Student: The target is a DUF6378 domain-containing protein, and the site is a mostly helical surface with an adjoining loop.

The target sequence is: MPAPDYLRRAAEIMEERGKQYDKPEGERSMGKCVAAFNIVTGRDLTEADGWLLLQILKDVRQWQRPGFHLDSAEDCIAYAALKAEAKQREAACNAR

The starting design, a 64-residue minibinder, is: SEEAEEALEEARERYGKKADELEARAEEIKASGGDEAARESLLEDALEFLIDHGETRVKIMRMN

The predicted pose of the binder on its target:
């Protein structure tokens, strides 16, 4: 599949259902998971770091298995988009 | 579709509840220290949640 098609598929997949899943008024399951991790480990990771970790995991899976795994490639791109969105939101909050 | 919408709502509720449970367990450990087993169990559950939630999230995004 040509490189631009990966971008189109990610956008199509996320367009409607992604917006519904992450309602603006505060459903942030990734953020709560990261907060629990921070409390147990004494770290200060952010929601964007959680998506980054999942993105990295998908790349690791792609490189450690023989052949090509389309789902890993598509998920990596979707996680990168979620990561970017979370990072932008966090920067807006911190810029006060 | 109706199936995708139902799956979306189920996932939001299920993982929202799981996230709330993880947060509550973490706050309890923060307040009282917890024992090593409680800390390790929460860490394992949080990491499992991270992977399962992400996989479910992208799977639902793909449903027709």
């Amino acid at each position: 599949m040509p490189a631009p098609d990966y971008l189109r598929r990610a956008a199509e997949i996320m367009e409607e259902r992604g917006k519904q899943y992450d309602k603006p008024e505060g459903e942030r399951s990734m953020g709560k998971c990261v907060a629990a991790f921070n409390i147990v480990t004494g770290r200060d990771l952010t929601e964007a770091d959680g998506w980054l970790l999942l993105q990295i995991l998908k790349d690791v899976r792609q490189w450690q298995r023989p052949g090509f795994h389309l789902d890993s490639a598509e998920d990596c791109i979707a996680y990168a988009a979620l990561k970017a969105e979370a990072k932008q939101r966090e920067a807006a909050c911190n810029a006060r | 579709s109706e199936e995708a919408e139902e799956a979306l709502e189920e996932a939001r509720e299920r993982y929202g509840k799981k996230a709330d449970e993880l947060e509550a367990r973490a706050e309890e450990i923060k307040a009282s220290g917890g024992d090593e087993a409680a800390r390790e169990s929460l860490l394992e559950d949080a990491l499992e949640f991270l992977i399962d939630h992400g996989e479910t999230r992208v799977k639902i995004m793909r449903m027709n």

Tutor: All structures and binding effects here are computed predictions, not experimental measurements. Each trial makes substitutions in the best binder so far, the parent, and is compared with it.

Student: Trial 1 is R57H, in the binder's second helix. What happens?

Tutor: It ranks lower. Histidine is shorter than arginine and usually uncharged, but neither design can be placed reliably on the target, so contacts offer no explanation.

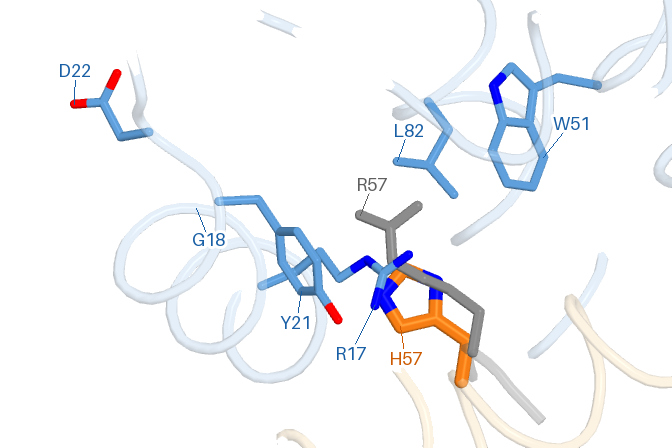
R57H near target Tyr21, Asp22 and Trp51, with the old side chain gray, the new one orange and target residues blue. These views use one predicted model apiece and draw its polar contacts as dashes; the description keeps to bonds found in a majority of the models.

Student: Trial 2 is R62L, farther along that helix.

Tutor: The ranking hardly moves, and the parent stays. A positive side chain becomes hydrophobic, with the binder's placement still uncertain.

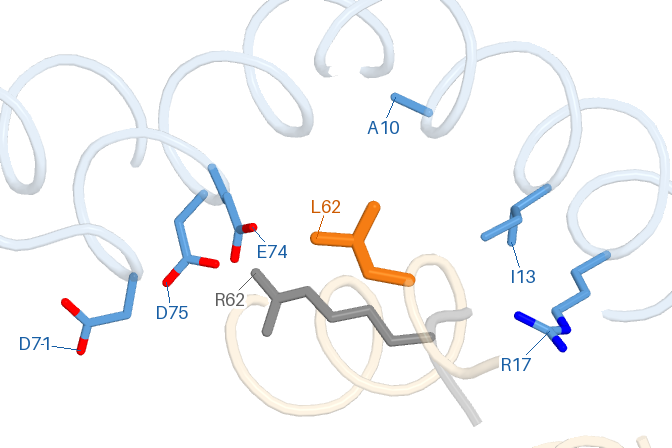
R62L near target Ile13, Glu74 and Asp75.

Student: What about trial 3, E23L, in the first helix?

Tutor: Predicted affinity rises sharply, making this the parent. A credible pose emerges, with binder Leu23 against target Lys32, Ala35 and Ala36. Two alanine methyl groups and lysine's hydrocarbon stem form a nonpolar patch, which probably suits leucine better than charged glutamate.

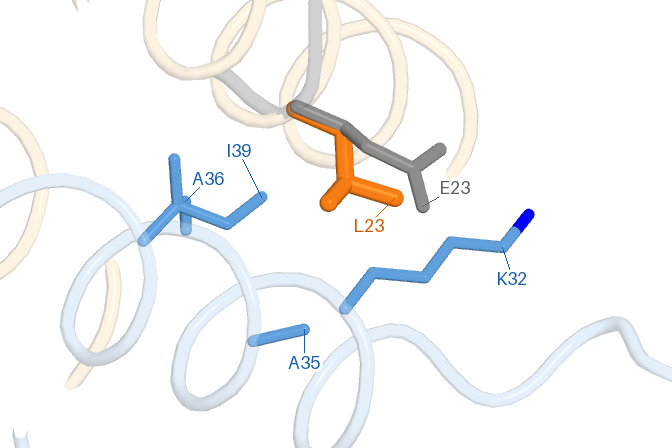
E23L beside target Lys32, Ala35 and Ala36.

Student: Trial 4 combines A11F/E13R/M61I.

Tutor: The calculation strongly disfavors it. In the first helix, binder Phe11 and Arg13 find no lasting partner. In the second, Ile61 meets target Ile13 and Met14 as methionine did. Contacts with target Arg17 and Ser29 disappear elsewhere, but no single substitution can be blamed.

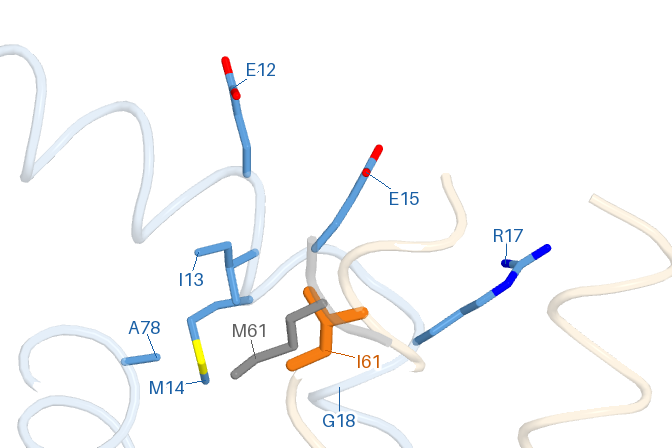
M61I near target Ile13, Met14 and Arg17.

Student: And trial 5, A4Y, near the start of the first helix?

Tutor: It scores below the parent. Alanine grazed target Arg17, and the much larger tyrosine only brushes target Glu16. Binder Ile60 also loses its backbone hydrogen bond to Arg17, which may account for the decline.

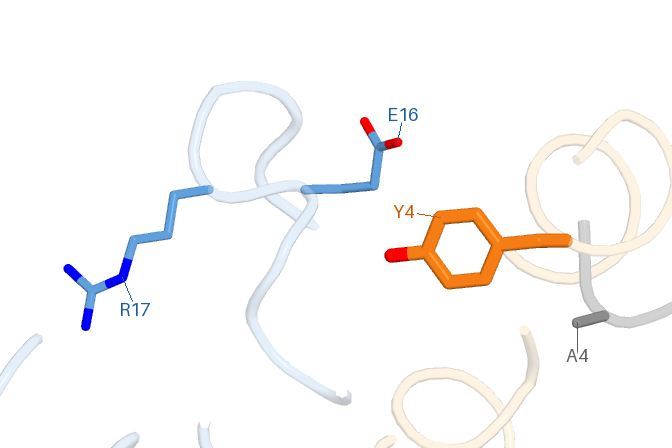
A4Y near target Glu16 and Arg17.

Student: Trial 6 is A4Y/A46I/L50A/H53Y.

Tutor: This ranks higher, and all four are carried forward. Binder Tyr4 now rests against target Arg17. In the second helix, Ile46 reaches target Cys33, Ala36 and Phe37, where alanine only skimmed Cys33. Binder Ala50 keeps target Met30 but gives up leucine's other contacts. Binder Tyr53 retains histidine's packing against target Ser29, Met30 and Trp51, without its hydrogen bond to Tyr21. Since A4Y alone is disfavored, the gain plausibly involves this repacking of the second helix.

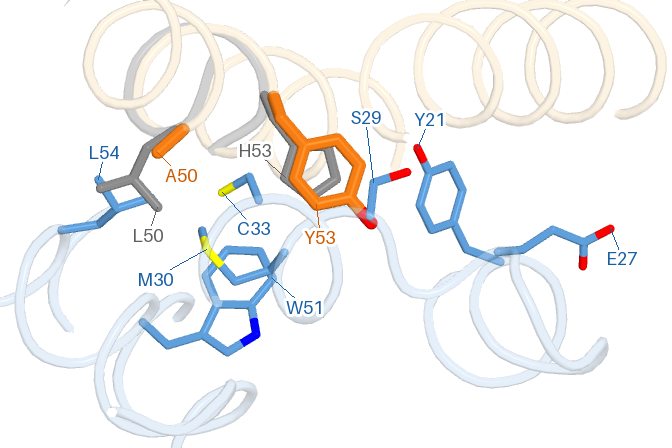
H53Y/L50A near target Ser29, Met30 and Trp51.

Student: How does trial 7, R62K, fare?

Tutor: It scores level with the parent and is not kept. Lysine preserves arginine's salt bridges to target Glu74 and Asp75 and adds contact with Ile13. Either positive side chain seems to suit this acidic pair.

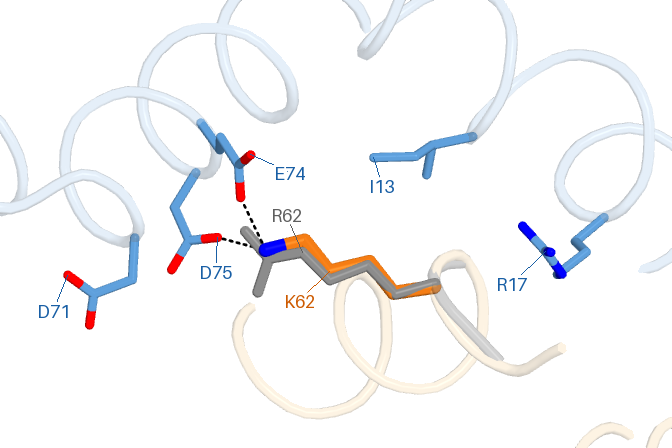
R62K beside target Ile13, Glu74 and Asp75.

Student: Trial 8 makes A50L/Y53F/G54A, all in the second helix.

Tutor: Predicted affinity falls steeply, and the pose becomes uncertain. In the parent, Ala50 and Tyr53 lie against target Met30, while Gly54's backbone hydrogen-bonds to target Tyr79. Added bulk may crowd this close approach, though losing the tyrosine hydroxyl could also matter.

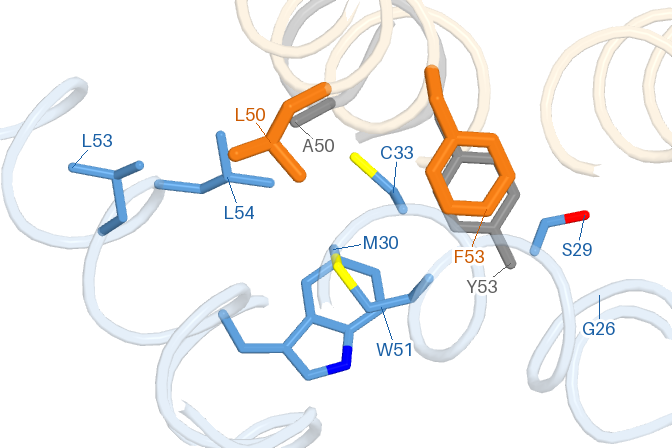
Y53F/A50L near target Met30, Trp51 and Leu54.

Student: Trial 9 is E21D, in the first helix.

Tutor: There is no clear change, so the parent stays. Neither acid holds a target contact, and new contacts elsewhere, with target Lys58 and Ile13, bring no evident benefit.

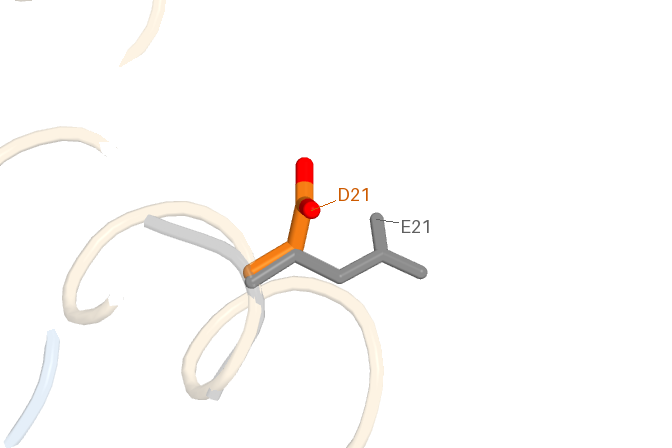
E21D, with no target residue close enough to draw.

Student: What does E5D/L8A/R62K do in trial 10?

Tutor: It is favored by the calculation and becomes the parent. Early in the first helix, binder Asp5 grazes target Gly18, where glutamate had no stable contact, and Ala8 touches target Tyr21 as leucine did. Binder Lys62 keeps the salt bridges. Meanwhile, binder Tyr4 leaves target Arg17 and hydrogen-bonds to the loop backbone at Lys19 and Tyr21. R62K alone is neutral, so perhaps the shorter side chains at 5 and 8 let the helix settle against that loop.

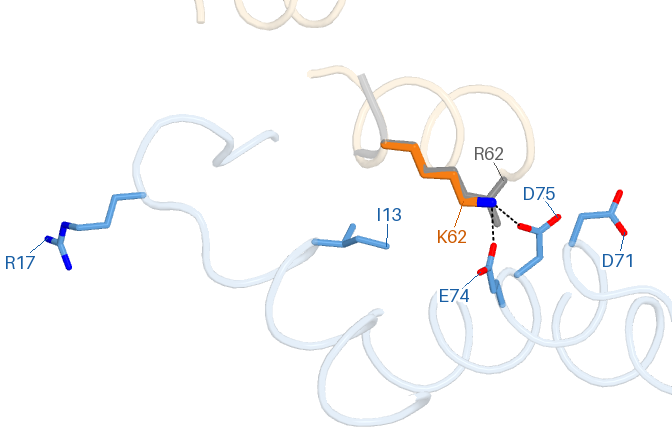
R62K near target Glu74 and Asp75.

Student: Trial 11 is G54D.

Tutor: It ranks far lower. Glycine offered a backbone hydrogen bond to target Tyr79. Aspartate still bonds to Tyr79 and adds salt bridges to target Arg17 and Lys58, but sits near the like charge of target Asp75. The pose shifts, and binder Tyr4 loses its loop contacts. The new attractions apparently cannot repay that disruption.

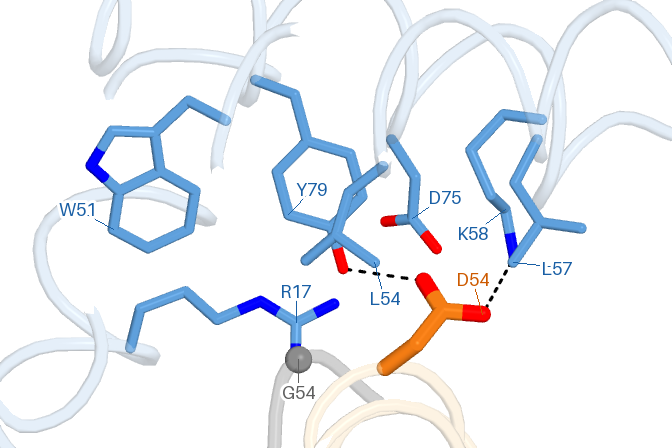
G54D among target Arg17, Lys58, Asp75 and Tyr79.

Student: And L23E, in trial 12?

Tutor: That is expected to hurt. Glutamate keeps target Lys32 but loses Ala35 and Ala36, and binder Tyr4's loop bonds go too. The effect is smaller than in trial 3, but again suggests a preference for nonpolar packing.

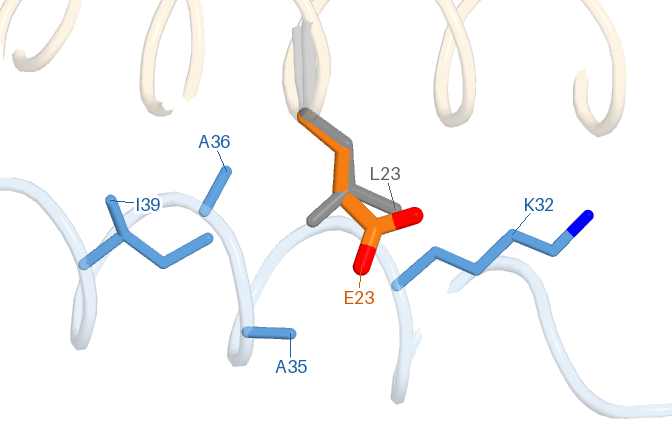
L23E beside target Lys32, Ala35 and Ala36.

Student: Trial 13 is G54Y.

Tutor: It scores far below the parent, with no dependable pose. A bulky ring replaces the glycine beside target Tyr79. Since acidic and aromatic replacements both fare badly, limited room is a likely shared cause.

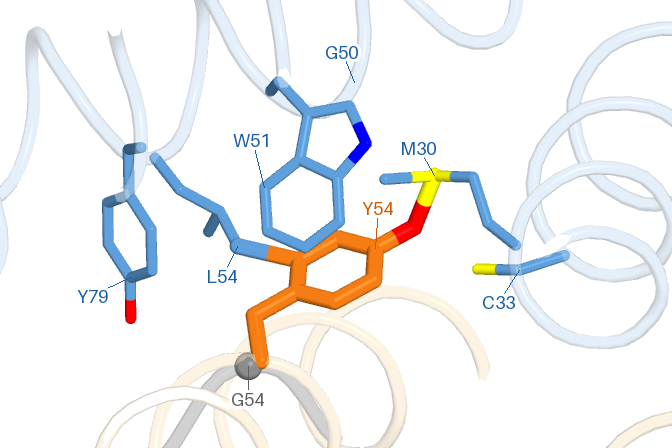
G54Y near target Trp51, Leu54 and Tyr79.

Student: Trial 14 spans both helices with A8H/L22F/R57Y/M61L.

Tutor: The set is strongly disfavored. Binder His8 loses target Tyr21, while position 22 stays peripheral. Binder Arg57 lay against target Tyr21 and Trp51 and paired with Asp22; uncharged tyrosine forfeits that salt bridge and meets target Arg17 and Leu82 instead. Binder Leu61 keeps target Ile13 and gains Arg17, but loses methionine's contacts with Met14, Leu82 and Lys19. Any of these losses could contribute.

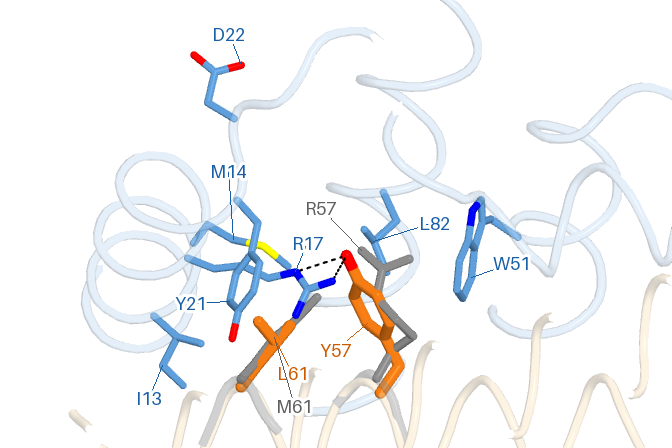
R57Y/M61L near target Ile13, Arg17, Asp22 and Leu82.

Student: What about trial 15, G16N/I46F/V58S?

Tutor: Predicted affinity falls. In the first helix, Asn16 keeps glycine's backbone bond to target Ser29 and adds a hydrogen bond to Lys32. Binder Phe46 trades target Ala36 for Val34 and Leu53. Binder Ser58 exchanges valine's packing against target Tyr79 for a hydrogen bond to Asp75, and binder Tyr4 loses its loop bonds. Polar groups must shed water to pair up, so the new bonds may repay little.

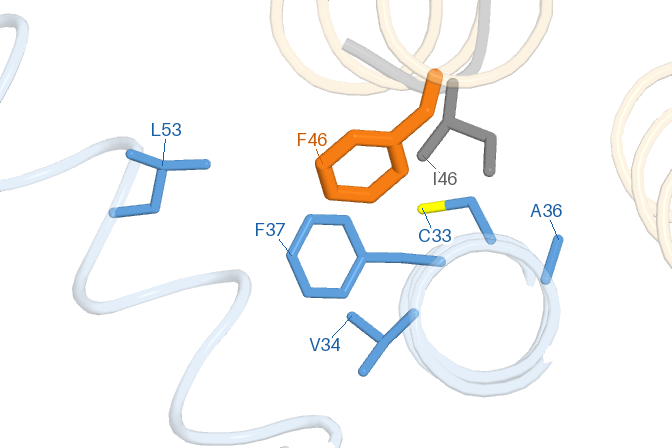
I46F against target Cys33, Val34, Phe37 and Leu53.

Student: Trial 16 is L23M/L43F/Y53V/K62L.

Tutor: It ranks much lower and cannot be positioned reliably. The parent's Leu23 covers the alanine patch, its Leu43 meets target Phe37, Val40 and Thr41, and its Tyr53 hydrogen-bonds to target Glu27 while touching Trp51. Reshaping all three and removing the charge at 62 leaves the cause unresolved.

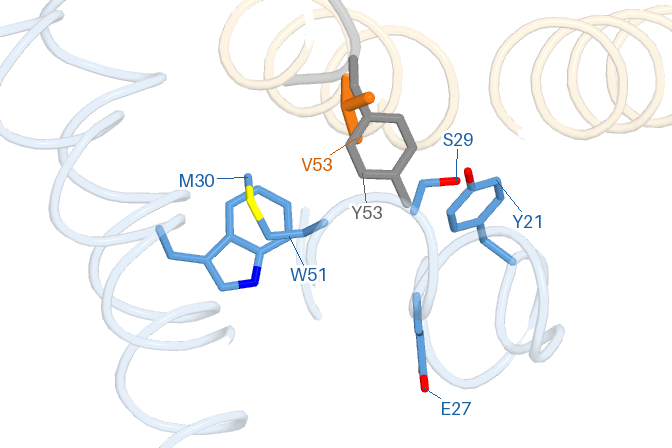
Y53V near target Glu27, Met30 and Trp51.

Student: Trial 17 is A19W/R39M/A50W.

Tutor: This is expected to hurt greatly, and no trustworthy pose results. Binder Ala19 sat against target Ser29 and Lys32, and binder Ala50 against target Met30, so tryptophans may simply not fit. Methionine also cannot reproduce binder Arg39's side-chain hydrogen bond to the backbone of target Val40.

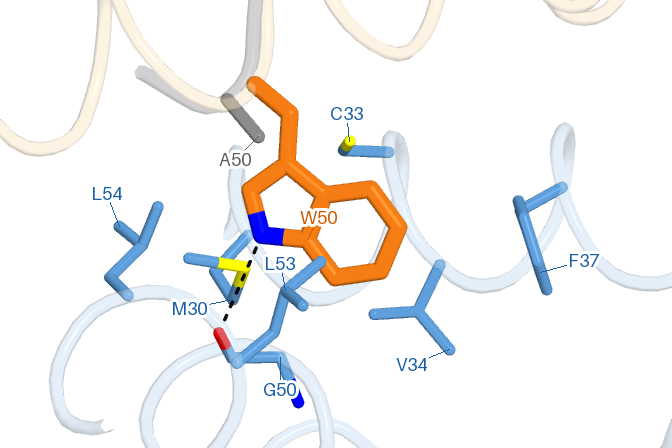
A50W near target Met30, Cys33 and Leu54.

Student: Which design is best overall?

Tutor: The one from trial 10, which carries A4Y/E5D/L8A/E23L/A46I/L50A/H53Y/R62K. It ranks far above the start and has a confidently predicted interface.

Its sequence is: SEEYDEAAEEARERYGKKADELLARAEEIKASGGDEAARESLLEDILEFAIDYGETRVKIMKMN

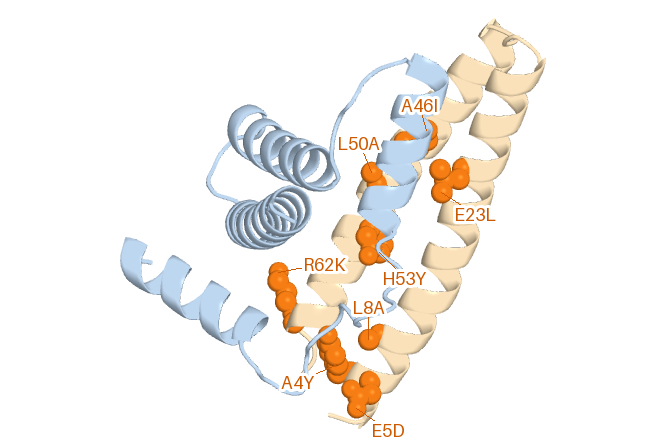
The final complex, with the target pale blue, the binder pale orange and side chains that differ from the start as orange spheres.

Student: So what does this target want from a binder?

Tutor: The predictions favor moderately sized hydrophobic side chains along the target helix from Lys32 to Thr41. Binder Leu23 has the clearest support, with Leu43 and Ile46 packing on the same helix. Binder Tyr53 supplies a ring against target Met30 and Trp51, and binder Met61 a flexible nonpolar chain against target Ile13, Met14 and Leu82.

Positive side chains meet the target's acids: binder Arg57 pairs with Asp22, and lysine or arginine at 62 with Glu74 and Asp75. Binder Tyr4 bonds to the target loop, but is favored only alongside other substitutions.

The predictions argue against glutamate at binder position 23 and against replacing Gly54. Less certainly, since those substitutions come in groups, they disfavor bulk at 19 and 50. Extra contacts appear to be a poor trade when they disturb the existing fit.